Client: Which surface of the target does my binder cover? The target is a TrmB N-terminal domain-containing transcription regulator from a Candidatus Lokiarchaeota archaeon, possibly just one domain of it.

Target sequence: MQQDLRSFSYKGRGSFEPNVDIKEFLFQIIEKSGPITRGEIKELTNIPRTTIYDTIVKLILMKKIKKFTVSNKKRGRPKVYYKIIK

Starting minibinder, 69 residues: MDEDFANFILSLPPEELYEAALIAFELFEDDPEALRFFQELLKKAKGNEEKLKIIREAFEEWLKEWKAQ

Predicted starting complex, target first:
Amino acid sequence: MQQDLRSFSYKGRGSFEPNVDIKEFLFQIIEKSGPITRGEIKELTNIPRTTIYDTIVKLILMKKIKKFTVSNKKRGRPKVYYKIIK
Amino acid sequence: MDEDFANFILSLPPEELYEAALIAFELFEDDPEALRFFQELLKKAKGNEEKLKIIREAFEEWLKEWKAQ
Repeated sequence: MQQDLRSFSYKGRGSFEPNVDIKEFLFQIIEKSGPITRGEIKELTNIPRTTIYDTIVKLILMKKIKKFTVSNKKRGRPKVYYKIIK
Repeated sequence: MDEDFANFILSLPPEELYEAALIAFELFEDDPEALRFFQELLKKAKGNEEKLKIIREAFEEWLKEWKAQ
């Protein structure tokens, strides 16, 4: 019923709970399941792509997670993984 | 969609914009998507020369890293 209309409102964004701080939630997912790719995060959470992207950028800028790449000649471009910064 | 993500990136202060744009281009695994996003950023930043310069520099750096892979 009551809504917070600030920048972190997730009303109508699929199957995840809208009252959870999305940055904290995704940080916990990456902590428990990392190293993890953007696609794997989508599979685990079903959070909309834009929300996942926004949140990954925020977490990296906050120095809470970092990215790294795994070389894979079979695919041409390396796959990007995310993990927490200890 | 991608328009909302572009608005978020452009909302960042200039000192964070370069790194944020680089991260954003990398999140798209498909080069046409990354190019389309770059074009959307340029469109939305029209008239803001400081942000336009930063966005172009980030895209050029992303291209260099991509081609070196």

Consultant: It covers a helical face bearing the target's Tyr53, Val57, Ile60 and Leu61, bordered by the positively charged Arg38, Arg49, Lys67 and Arg77. All structures and binding effects here are predicted rather than measured.

Client: The first round changes the binder by W62Y, E65L and W66F. What happens?

Consultant: The variant ranks better and becomes the working design. In the binder's fourth helix, Tyr62 hydrogen-bonds to and packs against target Arg77, where tryptophan had no steady contact. Phe66 keeps the packing on Arg77 and adds target Pro78, while Leu65 makes no lasting contact. Aromatic rings suit arginine's flat charged group, which may help, though no substitution is isolated.

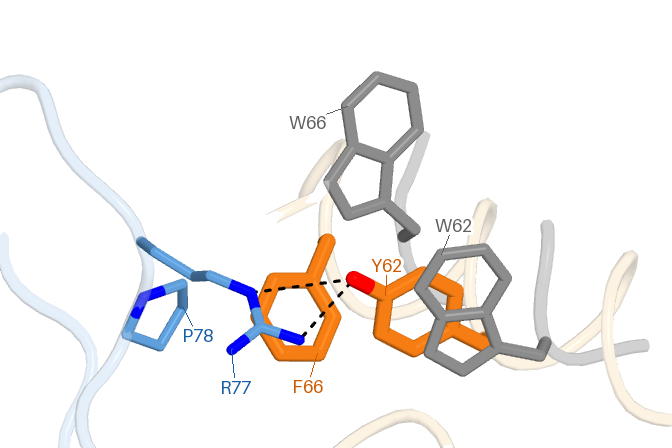
W66F and W62Y beside target Arg77 and Pro78, with old side chains gray, new ones orange and target residues blue. Only one of the repeated predictions is pictured each time, with dashes for its possible hydrogen bonds; the text counts only contacts that most of the models share.

Client: And D4N, E16L and F66K?

Consultant: That scores far below the working design. Lys66 gives up the ring's packing on target Arg77 and Pro78, and binder residues 25, 28 and 62 lose their hydrogen bonds to Arg77, perhaps through charge repulsion. Leu16 only grazes target Leu61, where glutamate packed, and Asn4 brushes target Thr50.

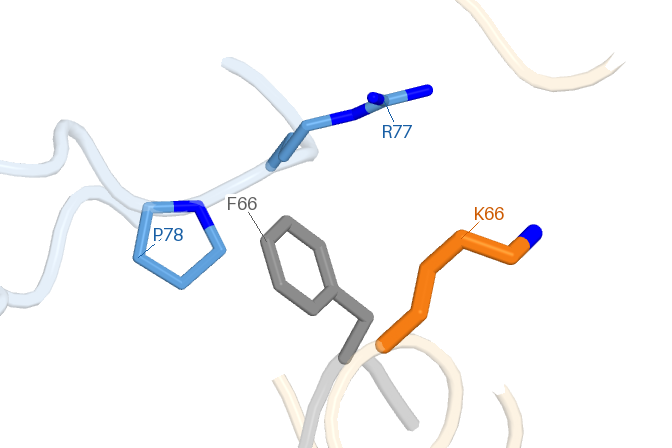
F66K beside target Arg77 and Pro78.

Client: What about Y18F, F28M and D30S?

Consultant: This is a better predicted binder, so all three carry forward. In the loop after the second helix, Met28 keeps phenylalanine's contacts with target Tyr53 and Arg77, drops the packing on Arg49 and adds a backbone hydrogen bond to Arg38. Its flexibility may let the loop settle. Phe18 stays off the target, and Ser30, like the aspartate before it, hardly reaches Arg77.

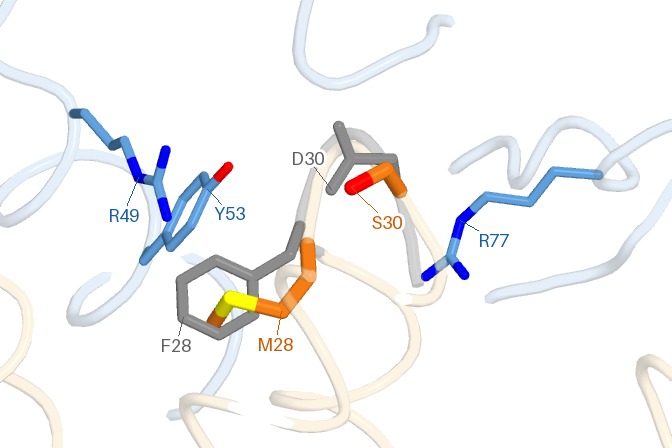
F28M and D30S with target Arg49, Tyr53 and Arg77.

Client: How do M1R, I23E and E29S fare?

Consultant: They rank far worse, with no reliable placement of the binder. Previously Met1 lay against target Arg49, Glu29 against Arg38, and Ile23 against Val57, Ile60 and Lys67. Burying a charge at 23 is plausibly costly, as is bringing Arg1 near another arginine.

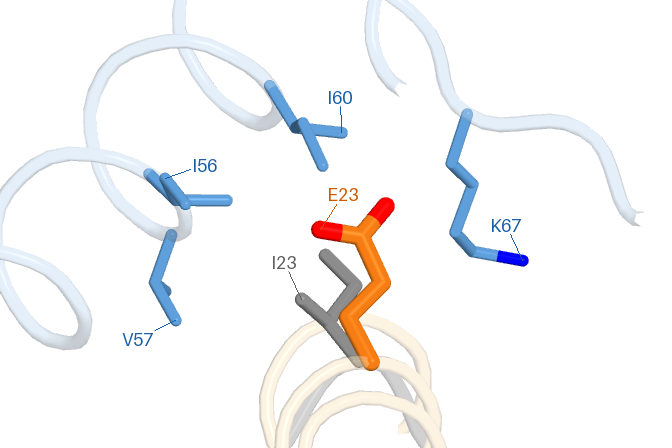
I23E laid onto the earlier pose, near target Ile56, Val57, Ile60 and Lys67.

Client: Suppose we take A20L, L27M and A34K.

Consultant: The result is far inferior by the score, and its binding position is uncertain. Binder Leu27, ending the second helix, nestled among target Arg38, Tyr53, Ile56 and Tyr82, where unbranched methionine may fit poorly. Ala20 skimmed target Val57 and Leu61, so leucine could crowd them. Ala34 had no steady contact.

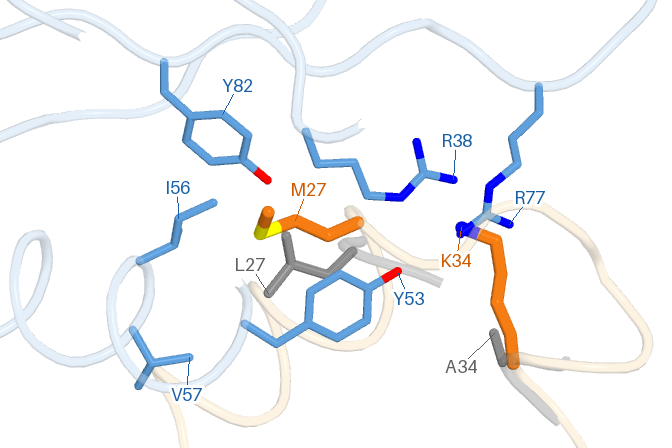
L27M and A34K laid onto the earlier pose, with target Arg38, Tyr53, Ile56 and Tyr82.

Client: What comes of E19F, E29Y and D31E?

Consultant: A much poorer predicted binder, without a trustworthy pose. Binder Glu19 and Asp31 had salt bridges to target Lys63 and Arg77 respectively, and Glu29 rested on Arg38. Replacing two acids with rings probably weakens the charge match with this basic rim.

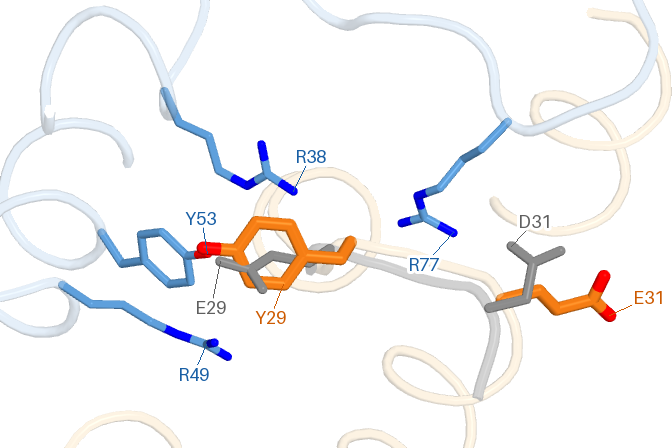
E29Y and D31E laid onto the earlier pose, with target Arg38, Arg49, Tyr53 and Arg77.

Client: Then M1L, I23L and S30P?

Consultant: They score far below the working design. Leu23 keeps target Ile60 and Lys67 but loses Val57. Leu1 leaves target Arg49 and grazes Thr50, while Pro30 remains marginal. Binder Phe8, Ile9 and Glu16 also lose packing, suggesting that small shape changes can unseat neighbouring parts of the interface.

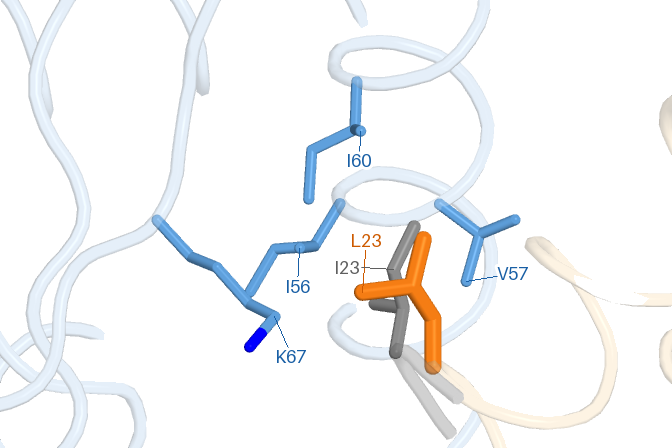
I23L with target Ile56, Val57, Ile60 and Lys67.

Client: How about L12I, L27F and S30D?

Consultant: That combination ranks much worse. Phe27 reaches target Ile52 as well as leucine's partners, but loses the backbone hydrogen bonds to Arg38 and Tyr53. Binder Ile9 and Met28 lose packing too, so the ring may be too bulky. Ile12 still meets target Leu61, and Asp30 gains a backbone bond to Arg77.

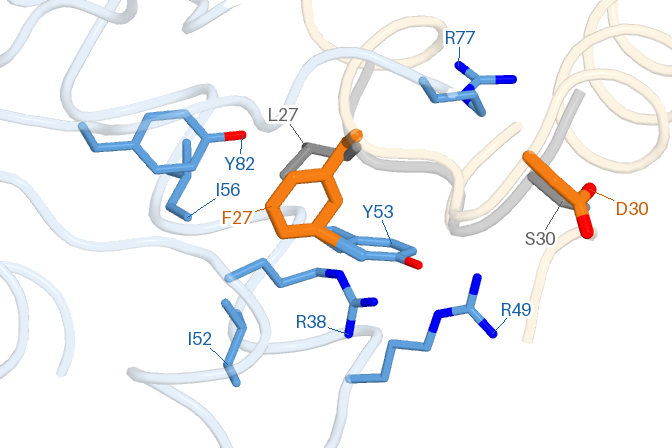
L27F and S30D with target Arg38, Ile52, Tyr53, Ile56, Arg77 and Tyr82.

Client: What do E16V, F25G and M28D do?

Consultant: The variant is far inferior by the score and has no dependable pose. Glu16 packed on target Leu61, Met28 on Tyr53, and the backbones of Phe25 and Met28 bonded to Arg77. Glycine may loosen the second helix, and aspartate is a poor replacement for methionine's nonpolar surface.

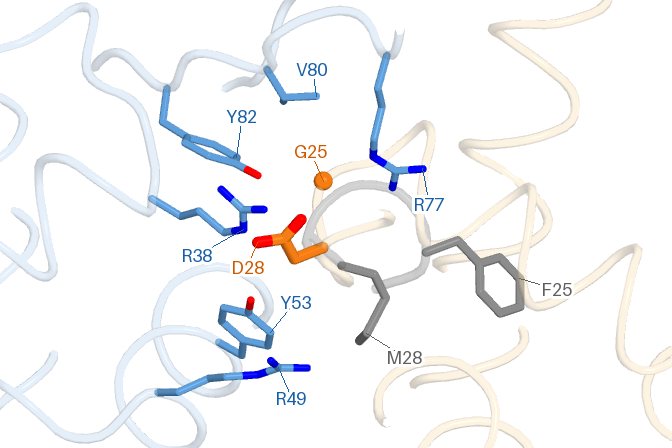
M28D and F25G laid onto the earlier pose, with target Arg38, Arg49, Tyr53 and Arg77.

Client: And F5W, F8R and I23Y?

Consultant: These rank far worse, leaving the binder's placement unresolved. Phe5 and Phe8 in the first helix, together with Ile23, surrounded target Val57. Larger rings and a charged arginine probably disrupt that close hydrophobic fit.

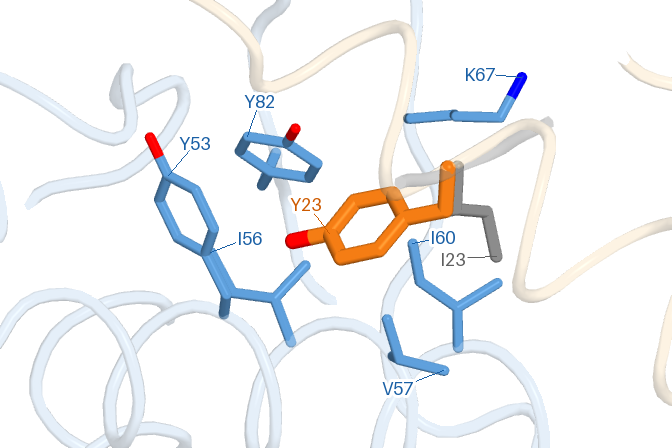
I23Y laid onto the earlier pose, with target Tyr53, Val57, Ile60 and Lys67.

Client: Where do I23T, D31N and P32E land?

Consultant: They score above the working design and are carried forward. Thr23 keeps target Val57 and Lys67 but releases Ile60, which binder Glu19 now covers, while binder Ala20 takes over at target Leu61. Threonine branches near the backbone like isoleucine, which may preserve the fit. In the third helix, Asn31 trades a salt bridge to target Arg77 for a hydrogen bond and packing. Glu32, like proline, makes no steady contact.

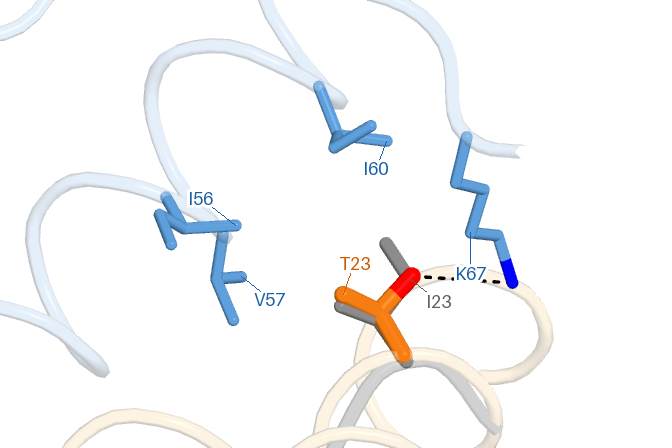
I23T with target Ile56, Val57, Ile60 and Lys67.

Client: What about F5W with E16Q and E19D?

Consultant: That is a far poorer predicted binder. Trp5 keeps target Tyr53 but loses Asp54 and Val57, and binder Phe8 and Ile9 leave Val57 too, as though the larger ring props the helix away. The shorter Asp19 loses target Ile60 and the Lys63 salt bridge. Gln16 still packs on Leu61.

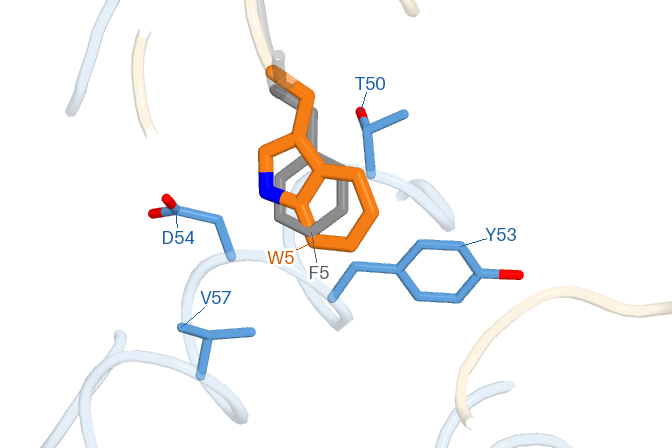
F5W with target Thr50, Tyr53, Asp54 and Val57.

Client: Next, Q39H, K46R and N48D?

Consultant: The variant ranks about level, and the working design stays. These positions, in the third helix and the following loop, have no steady target contact before or after, which probably explains the indifference.

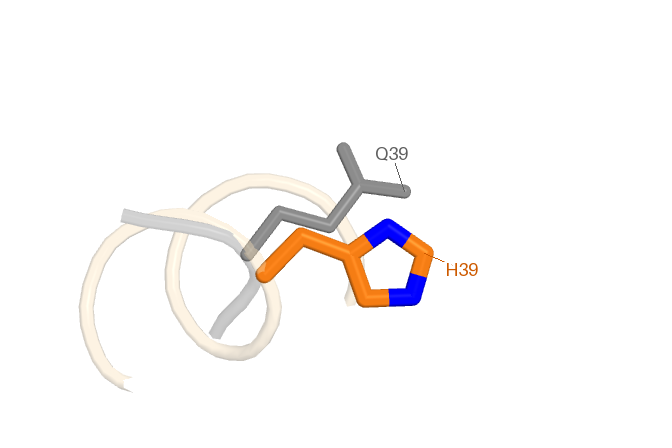
Q39H, with no target residue close enough to draw.

Client: How do E26F, E29L and F66L compare?

Consultant: They score far below the working design, with no convincing pose. The substitutions remove Glu26's salt bridge to target Lys67, Glu29's bridges to Arg38 and Arg49, and the ring that lay on Arg77, Pro78 and Val80. Nonpolar replacements cannot pair with those charges, a likely cost.

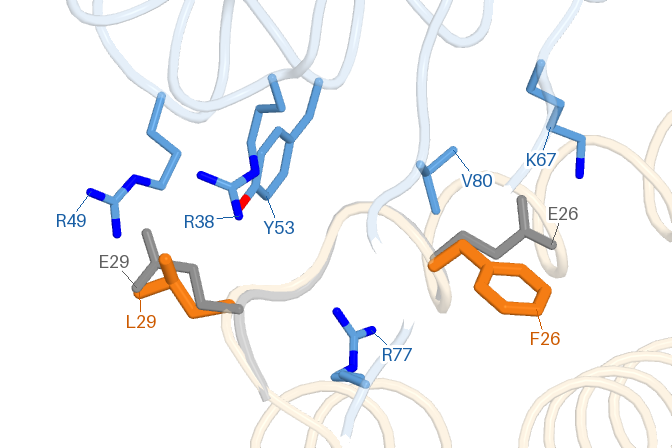
E29L and E26F laid onto the earlier pose, with target Arg38, Arg49, Lys67 and Arg77.

Client: And L27F with E29D and N31K?

Consultant: By the score, that is greatly inferior. Phe27 again adds target Ile52 and loses the backbone bond to Tyr53, while binder Phe8 and Ile9 come off Val57, supporting the idea of crowding. Asp29 retains both salt bridges but not the packing on target Arg49. Lys31 loses Arg77, possibly repelled by it.

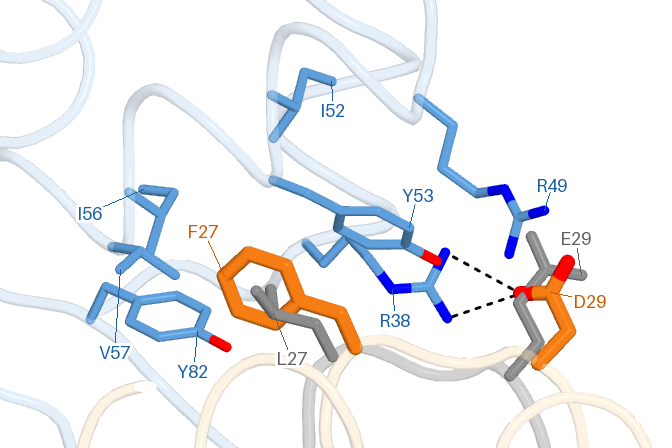
L27F and E29D with target Arg38, Arg49, Ile52, Tyr53 and Tyr82.

Client: What follows from E19R, L22F and L65Y?

Consultant: The design ranks far worse and cannot be placed reliably. Glu19 packed on target Ile60 and paired with Lys63, so reversing its charge probably creates repulsion. Leu22 and Leu65 only brushed target Lys67 and Pro78 respectively, so contacts say little about their replacements.

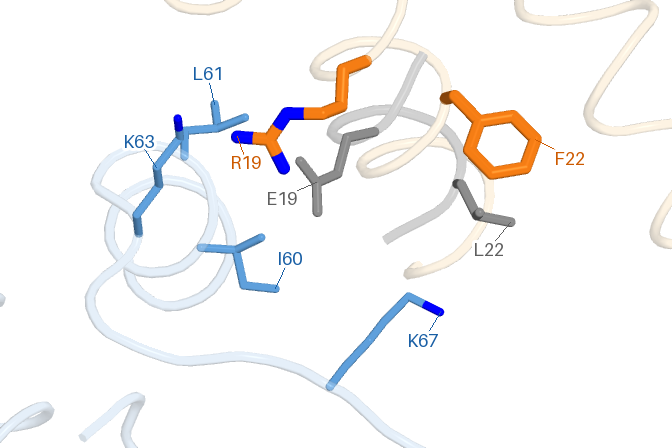
E19R and L22F laid onto the earlier pose, with target Ile60, Leu61, Lys63 and Lys67.

Client: Which design is best overall?

Consultant: The one from round eleven, which ranks far better than the start and has a confidently predicted interface. It carries Y18F, I23T, F28M, D30S, D31N, P32E, W62Y, E65L and W66F.

Final sequence: MDEDFANFILSLPPEELFEAALTAFELMESNEEALRFFQELLKKAKGNEEKLKIIREAFEEYLKLFKAQ

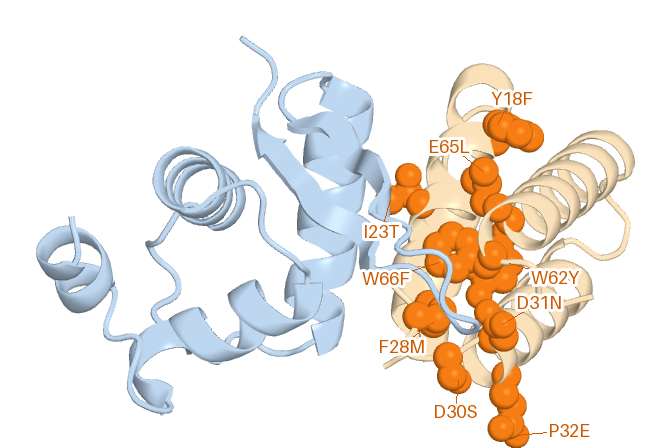
The final complex, with the target pale blue, the binder pale orange and side chains differing from the start as orange spheres.

Client: So what does this target want from a binder?

Consultant: Substitutions came in groups, so individual preferences are inferences. The predictions favor a snug, mostly nonpolar centre: binder Phe5, Phe8, Ile9 and a compact, branched Thr23 around target Val57, with Leu27 and Met28 against Tyr53. At the rim, they favor glutamates at binder positions 19, 26 and 29, pairing respectively with target Lys63, Lys67, and both Arg38 and Arg49. Target Arg77 is best met by the binder's aromatic Tyr62 and Phe66, polar Asn31 and backbone hydrogen bonds.

They disfavor larger rings at binder positions 5, 23 and 27, charges in the nonpolar centre, positive side chains facing the basic rim, and loss of the acids that pair with it.